Designing a nanobody against a bacterial polyketide cyclase

The target is a bacterial polyketide cyclase: MDGKPRVYESAVIAAPREKVWERVRDFNALPVWHPAIAKSELEGGECVGCVRHFFLQDGAELREKLLALSDLDCACVYAILESPMPLKDYVATLRLYEITATKQTFAEWFAYFDVTDPSAEAGTVETVHGVFRTGLESLVKYFA

The starting nanobody, numbered sequentially along its chain: EVQLVESGGGLVQAGGSLRLSCVASGIKLEYTYIAWYRQPPGNERDWVATIWLGRTRYADSVKGRFTVSRDNAKNTLYLQMNSLEPEDTATYYCWDAFNNIWGQGTLVTVSS

Folding the sequences together gives this model.
């Protein structure tokens, strides 16, 4: 690893940071705003250390653990515990900043991980890009 | 259980056309990040084309000649291959990215 995230995506959202954060801060609410997610259930309460157990629209099943949540910084960090994708040591951050000149939101979503199946390396990296981009684009549309 | 089954490969002369099919079970292709890859004899698998949520992307080597389409009612992915060249000779696979599932492949041989 050269220290850079394997995937980095960003977007400008035409809404104040607090409004965007209200929509995304609920770790179990992915199905509300990410179009690829069909349903999600939370295990272990709504605090750091809890796990979201969710299904994609295509039936793929994942479990992710909340590692950090900061309402002050409008950021969360999570790890994949279980996934059918060939990922290892996956940790991702979704973070929001205020653009002071416009009072809009700059959102970034990025992840560190290794791919465990060499034949799927480039494809898996592009898939993660696609998931993050799709989620960010849905937020852009929602607040437009 | 997710399964992908490719078909439609065969022998074709340069300049010809073929249409490959990938039939899926256990998933809905409408929402699946799914791709075509190919493996030329003695070489690594190369990306060919991807479709996800209505967006298609193609490798530079096949742009303008290959078209990906999907029939959601038949849960089938297609690869229309036109203006085939000997360099297109390969085993063609479909790949479900989220489940990391490959089909068995279908062989395309393009003769000069």
């Amino acid at each position: 690893m050269d220290g850079k995230p394997r995937v980095y995506e960003s977007a400008v959202i035409a809404a104040p940071r607090e409004k965007v954060w209200e929509r995304v801060r609920d770790f179990n609410a992915l199905p509300v705003w990410h179009p690829a997610i069909a349903k999600s259930e939370l295990e272990g309460g709504e605090c750091v250390g809890c796990v979201r157990h969710f299904f994609l629209q295509d039936g793929a099943e994942l479990r992710e653990k909340l590692l950090a949540l900061s309402d002050l910084d409008c950021a969360c960090v999570y790890a994949i515990l279980e996934s059918p994708m060939p990922l290892k040591d996956y940790v991702a951050t979704l973070r929001l900043y205020e653009i002071t000149a416009t009072k809009q939101t700059f959102a970034e979503w990025f992840a560190y991980f290794d791919v465990t199946d060499p034949s799927a390396e480039a494809g898996t990296v592009e898939t993660v890009h696609g998931v993050f981009r799709t989620g960010l684009e849905s937020l852009v549309k929602y607040f437009a | 259980e997710v399964q992908l089954v490719e078909s439609g490969g065969g022998l074709v002369q340069a300049g010809g056309s073929l249409r490959l099919s990938c039939v899926a079970s256990g998933i809905k292709l409408e929402y699946t990040y799914i791709a075509w890859y190919r493996q030329p004899p003695g070489n690594e698998r190369d990306w060919v084309a991807t479709i996800w949520l209505g967006r298609t992307r193609y490798a530079d080597s096949v742009k303008g000649r290959f078209t990906v389409s999907r029939d959601n009612a038949k849960n089938t992915l297609y690869l229309q291959m036109n203006s085939l060249e000997p360099e297109d000779t390969a085993t063609y696979y479909c790949w479900d990215a989220f489940n990391n599932i490959w089909g068995q492949g279908t062989l395309v041989t393009v003769s000069s």

All structures and binding outcomes here are computed predictions, with no experiment behind them.

1. Is the Tyr31His, Thr32Ser mutant expected to improve on the starting design? Prediction: yes, an improvement. Both positions are in the binder's CDR1 loop. His31 rests against target Gln57 and Asp58 as the tyrosine did, and Ser32, like the threonine, only grazes Asp58. These unchanged contacts do not explain the gain. The mutant becomes the parent, the best design so far and the base for further mutations.

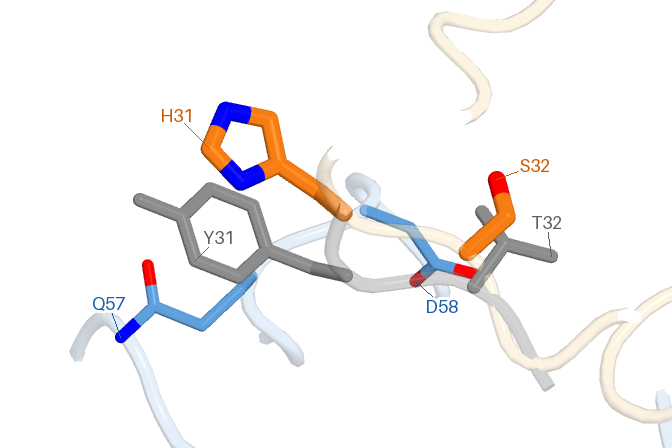
Tyr31His and Thr32Ser beside target Gln57 and Asp58, with old side chains gray, new ones orange and target residues blue. Only one of the repeated predictions is pictured each time, with dashes for its possible hydrogen bonds; only those that persist from model to model count as bonds in the text.

2. What is the modelled binding outcome of Tyr33Thr? Prediction: a large reduction. In the parent, this CDR1 tyrosine lies against Thr127 on a target helix, while the mutant has no reliable docking position. Threonine, short and branched, may be unable to fill the ring's place.

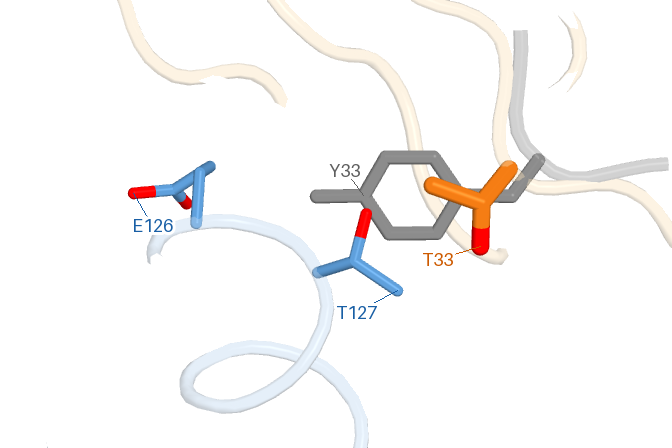
Tyr33Thr near target Glu126 and Thr127.

3. True or false: with Tyr33Asp and Ile34Met, predicted binding falls below the parent's. Prediction: true, far below. No convincing complex forms. Binder Ile34 had no stable contact with the target, so suspicion falls on losing the ring against target Thr127, although methionine could also disturb the nanobody's own packing.

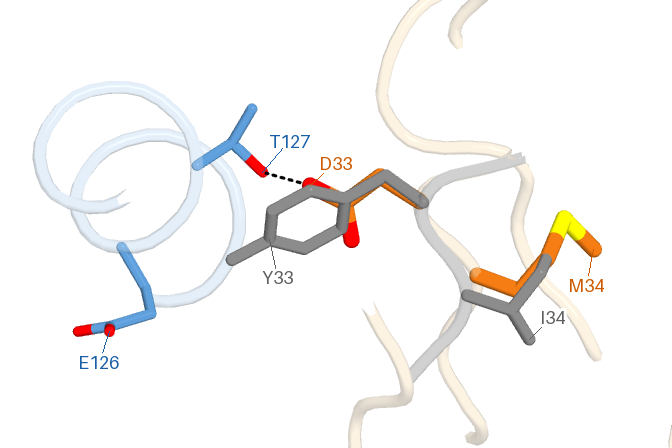
Tyr33Asp and Ile34Met, with target Glu126 and Thr127.

4. Should Tyr33Asp with Asn99Val be expected to beat the parent? Prediction: no, a large step backward. Asn99, in the binder's CDR3 loop, only brushed target Pro84, and the mutant again cannot be placed with confidence. All three mutants lacking Tyr33 have fared badly, suggesting that this parent relies on the ring.

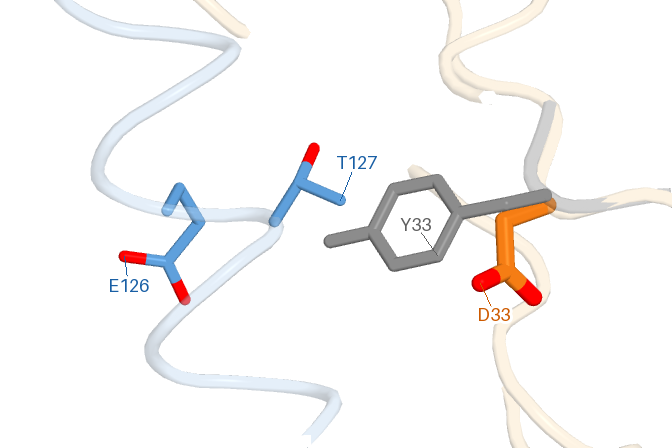
Tyr33Asp near target Glu126 and Thr127, with the mutant laid onto the parent's pose.

5. What do Arg57Asn, Phe98Val and Asn99Lys do to computed binding? Prediction: a large reduction, with no dependable pose. The binder's CDR2 Arg57 formed a salt bridge with target Glu126, despite the like charge of target Arg133 nearby. Its CDR3 Phe98 filled a largely hydrophobic patch of target Leu56, Met85, Thr127 and Val131. Losing either could be costly, and the added lysine further clouds the cause.

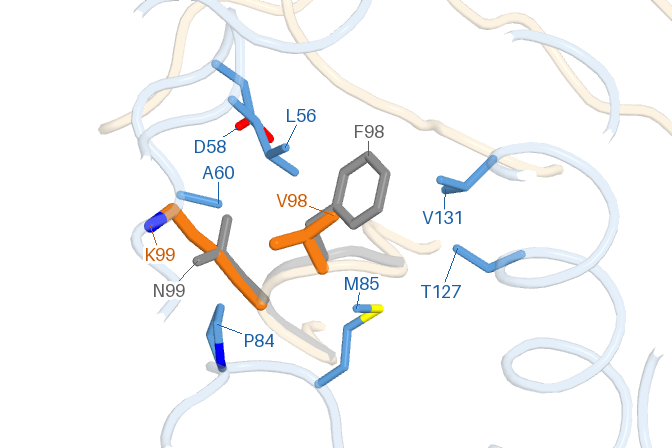
Phe98Val and Asn99Lys laid onto the parent's pose, among target residues including Leu56, Pro84, Met85 and Val131.

6. True or false: His31Phe, Arg55Ser and Phe98Leu together weaken predicted binding. Prediction: true, and greatly. The mutant finds no clear binding position. It alters the residue facing target Gln57 and Asp58, removes a CDR2 salt bridge to target Glu137, and swaps the ring in the hydrophobic patch for a smaller side chain. No one mutation can be blamed.

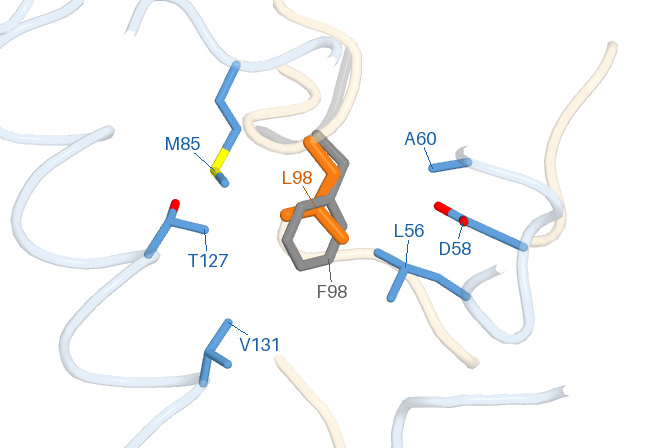
Phe98Leu among target Leu56, Met85, Thr127 and Val131.

7. Is Asp96Gly predicted to improve on the parent? Prediction: yes, a large improvement. This CDR3 aspartate sat close to target Asp58, putting two negative charges together. Glycine makes no lasting contact, so the gain probably comes from relieving that repulsion, perhaps helped by a more flexible backbone. The mutant becomes the parent.

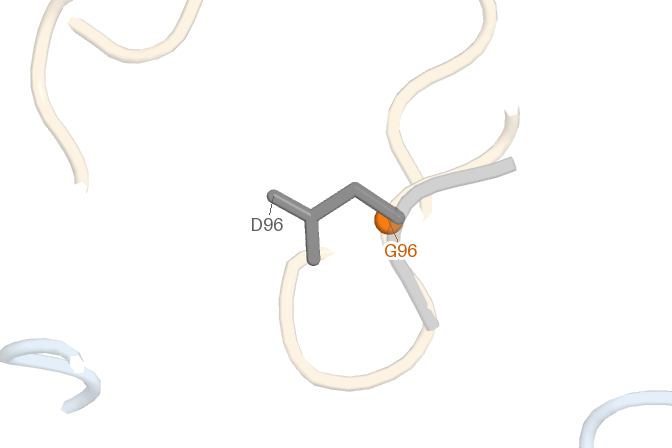
Asp96Gly, with no target residue close enough to be drawn.

8. What binding outcome is expected from Lys28Thr, Ser32Arg and Trp52Phe? Prediction: a large reduction. Binder Lys28 and Ser32 only skimmed target Asp58, while Trp52 in CDR2 covered target Ala36, Gly130, Val131 and Thr134. Arginine might seem a natural partner for Asp58, yet the mutant has no trustworthy pose. Its bulk may not fit, though the other mutations could also be responsible.

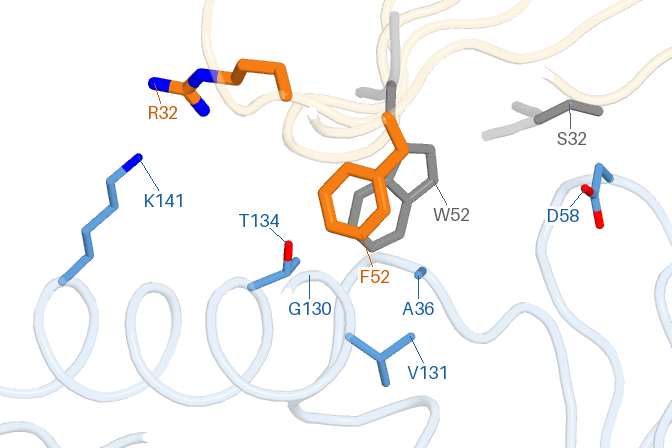
Trp52Phe and Ser32Arg, with target residues including Ala36, Asp58, Gly130 and Thr134.

9. True or false: with Tyr33Asp, Trp95His and Asn99Val, the binder is predicted to hold the target less well. Prediction: false; it binds better. Binder Asp33 touches target Thr127 and hydrogen bonds to it, and Val99 settles against target Ala60. In CDR3, His95 gives up the tryptophan's contacts with target Ala120 and Gly123, while framework Tyr37 now meets Ala120 and bonds to its backbone. Binder Ile27 gains contact with target Asp58, and binder Asn100 loses target Pro86 and Asp117.

The same Asp33 and Val99 fared badly in mutant 4, which still had Trp95 and Asp96. Changing one or both of those seems to permit a different fit. All three mutations are kept.

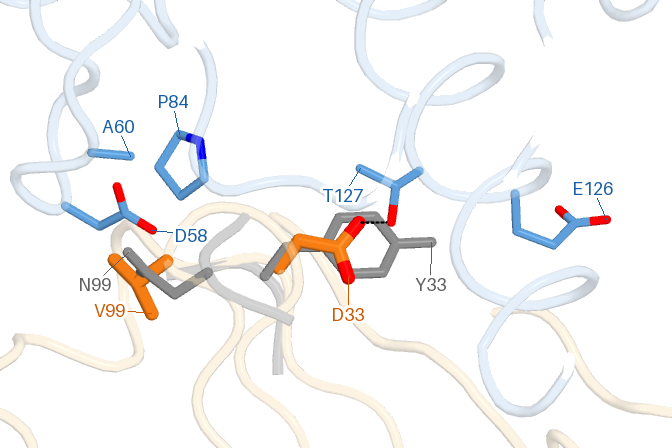
Tyr33Asp and Asn99Val, with target residues including Ala60, Pro84 and Thr127.

10. Does Ile27Gly improve on the parent in the model? Prediction: no, a step backward. The CDR1 isoleucine leaned on target Asp58, and glycine has no side chain to do so. That lost contact, or a floppier loop, probably explains the drop.

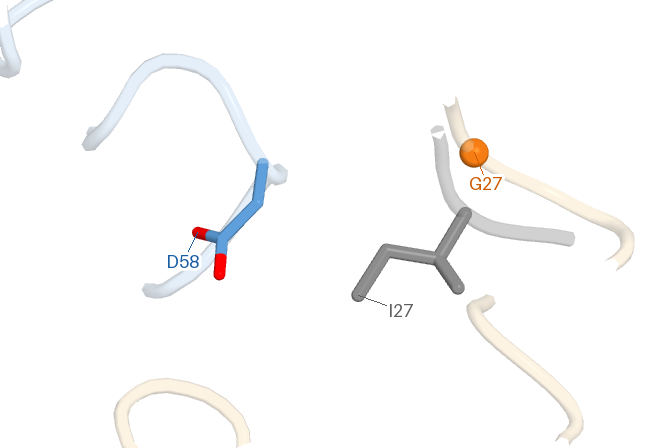
Ile27Gly beside target Asp58.

11. How does Ala97Val affect predicted binding? Prediction: a large reduction. This CDR3 alanine sits against target Thr127. Valine keeps that contact and adds target Met85, and binder Phe98 picks up target Ala60. However, binder His31 and Phe98 both leave target Asp58, and framework Trp102 leaves target Ala120. The extra bulk appears to push its neighbors out of place.

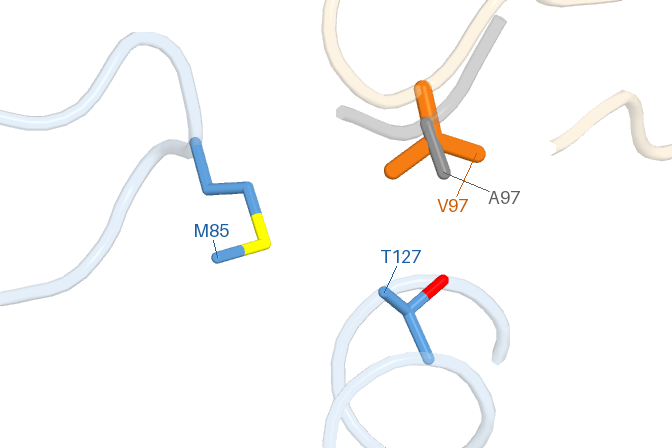
Ala97Val beside target Met85 and Thr127.

12. True or false: Trp52Phe alone lowers computed binding. Prediction: false; it binds better. Of the tryptophan's partners, target Ala36, Gly130, Val131 and Thr134, phenylalanine keeps only Gly130. Meanwhile, binder Ser32 gains a hydrogen bond to target Asp58. Glycine leaves a flat spot on the helix, and the smaller ring may sit there while letting CDR1 seat better. The trouble in mutant 8 therefore probably lay in its other mutations or its older parent. Phe52 is carried forward.

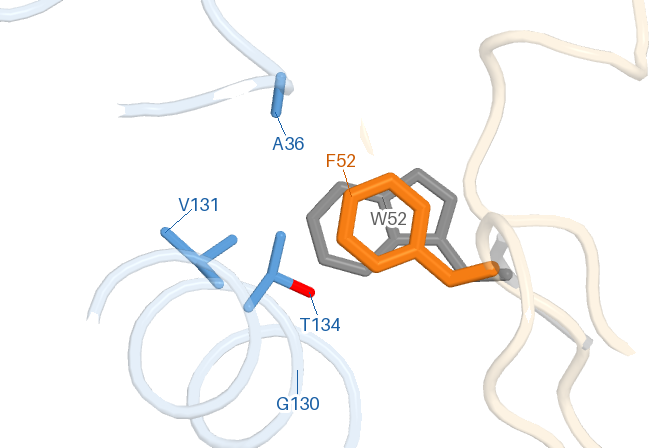
Trp52Phe near target Ala36, Gly130, Val131 and Thr134.

13. Is Phe52Val predicted to do better than the parent? Prediction: no, a large step backward. Valine touches target Thr127 and Gly130, binder Leu53 reaches target Ala36 and Thr134, and binder Arg55 meets target Arg133. But Ser32 loses its bond and contact with target Asp58, and Arg55 loses the salt bridge it had been making with target Glu126. Without a ring here, the binder seems to shift away from valuable polar partners.

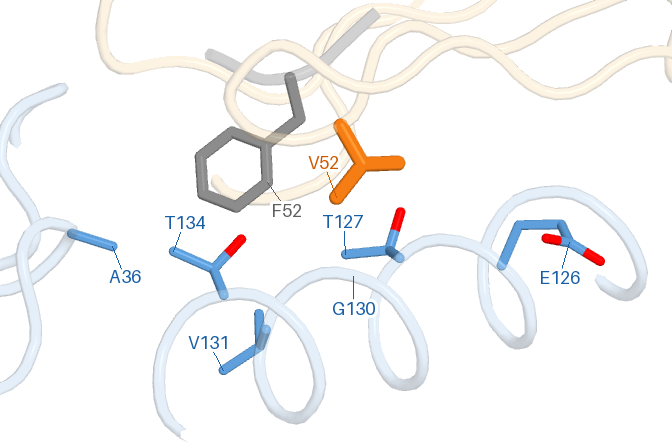
Phe52Val with target residues including Glu126, Thr127 and Gly130.

14. What is the expected binding outcome of Asp33Leu? Prediction: no meaningful shift. Leucine still touches target Thr127 but cannot hydrogen bond to it. Binder Tyr37 also loses its bond to the backbone of target Ala120, while Phe52 gains target Thr134. Packing apparently makes up for the lost bonds, so charge is not essential here. The parent keeps Asp33.

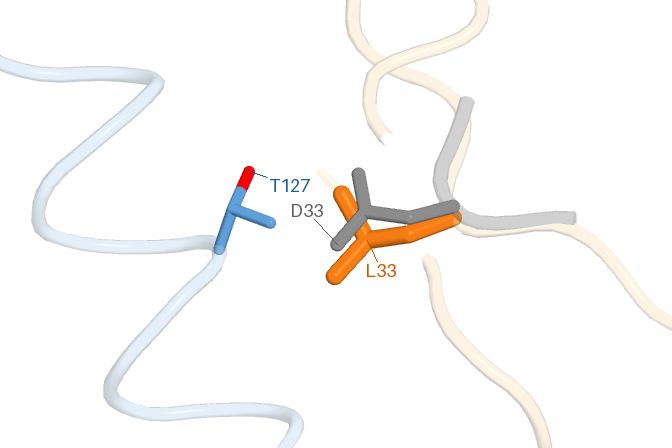
Asp33Leu beside target Thr127.

15. True or false: with Ser32Ile, the binder is expected to bind less well than the parent. Prediction: true, much less well. Serine nestled against target Asp58 and hydrogen bonded to it, whereas the mutant has no credible pose. Isoleucine lacks the hydroxyl and probably crowds that acidic side chain.

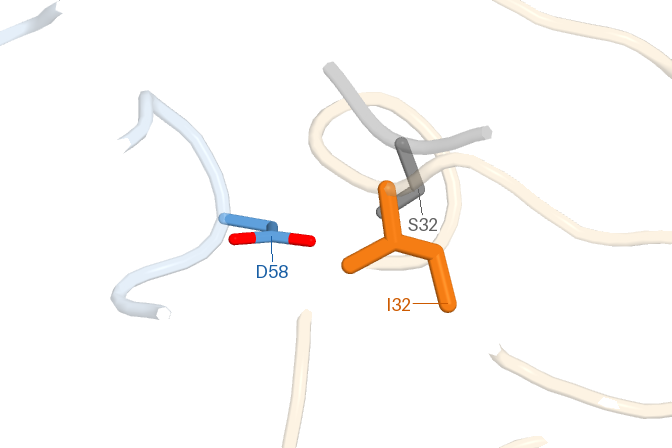
Ser32Ile beside target Asp58.

16. Are Ser32Thr, Asp33Glu and Phe52Tyr together a predicted improvement? Prediction: no, a large step backward. Thr32 keeps the bond to target Asp58 and Glu33 the bond to target Thr127, but Tyr52 rests on target Thr134 instead of Gly130. Binder Arg55 switches from target Glu126 to Glu137, and Tyr37 loses its bond to target Ala120. Each side chain grows only a little, yet together they may displace the binder.

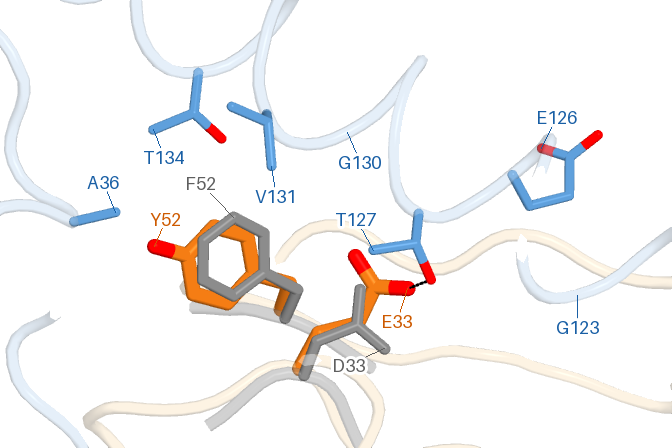
Asp33Glu and Phe52Tyr, with target residues including Glu126, Thr127, Gly130 and Thr134.

17. What does Phe98Gln do to modelled binding? Prediction: a large reduction, leaving no reliable pose. The ring lay among target Leu56, Asp58, Thr127 and Val131, and polar glutamine is probably a poor substitute on this mostly hydrophobic surface. This single mutation supports the idea that losing Phe98 also hurt mutants 5 and 6.

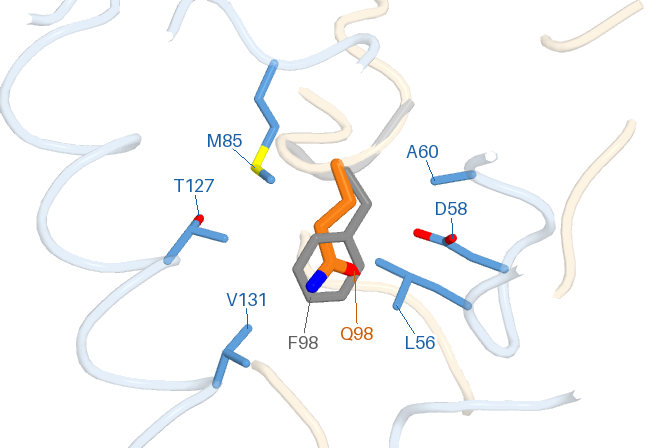
Phe98Gln among target residues including Leu56, Asp58, Thr127 and Val131.

The best design overall is mutant 12, which carries Tyr31His, Thr32Ser, Tyr33Asp, Trp52Phe, Trp95His, Asp96Gly and Asn99Val. Its interface is modelled with confidence, and it is predicted to bind far better than the starting nanobody.

Its sequence: EVQLVESGGGLVQAGGSLRLSCVASGIKLEHSDIAWYRQPPGNERDWVATIFLGRTRYADSVKGRFTVSRDNAKNTLYLQMNSLEPEDTATYYCHGAFVNIWGQGTLVTVSS

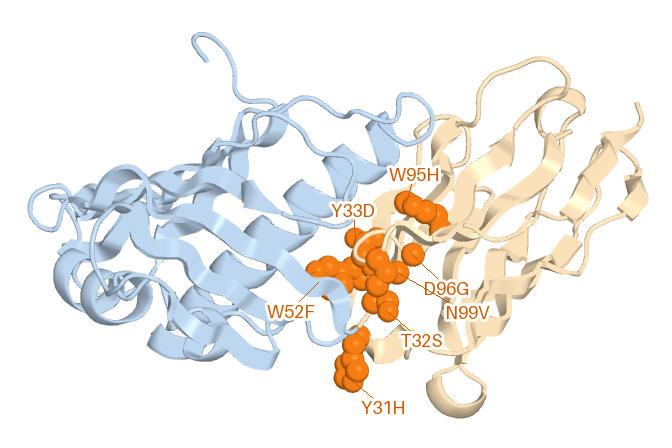
The final complex, with the target pale blue, the binder pale orange and side chains that differ from the start as orange spheres.

What does this target want from a binder? The predictions favor phenylalanine at binder position 98, against target Leu56 and Val131, and another at 52, over target Gly130. Around target Asp58, they favor Ile27 and His31 for packing, a small hydrogen-bonding serine at 32, and glycine in place of the acid at 96. Target Thr127 suits a small alanine at 97 and, once 95 and 96 are changed, either aspartate or leucine at 33.

The favored design also pairs binder Arg55 and Arg57 with target Glu126, Val99 with target Ala60, and Asn100 with the backbone of target Pro84. Framework Tyr37, Trp47 and Trp102 cover the target stretch from Ala120 to Glu126. These supporting positions were not tested singly.

The predictions argue against negative charge at 96, extra bulk at 32 or 97, glycine at 27, and losing the ring at 52 or 98. Added contacts seem to be a poor bargain when they pull the binder away from target Asp58 or Glu126.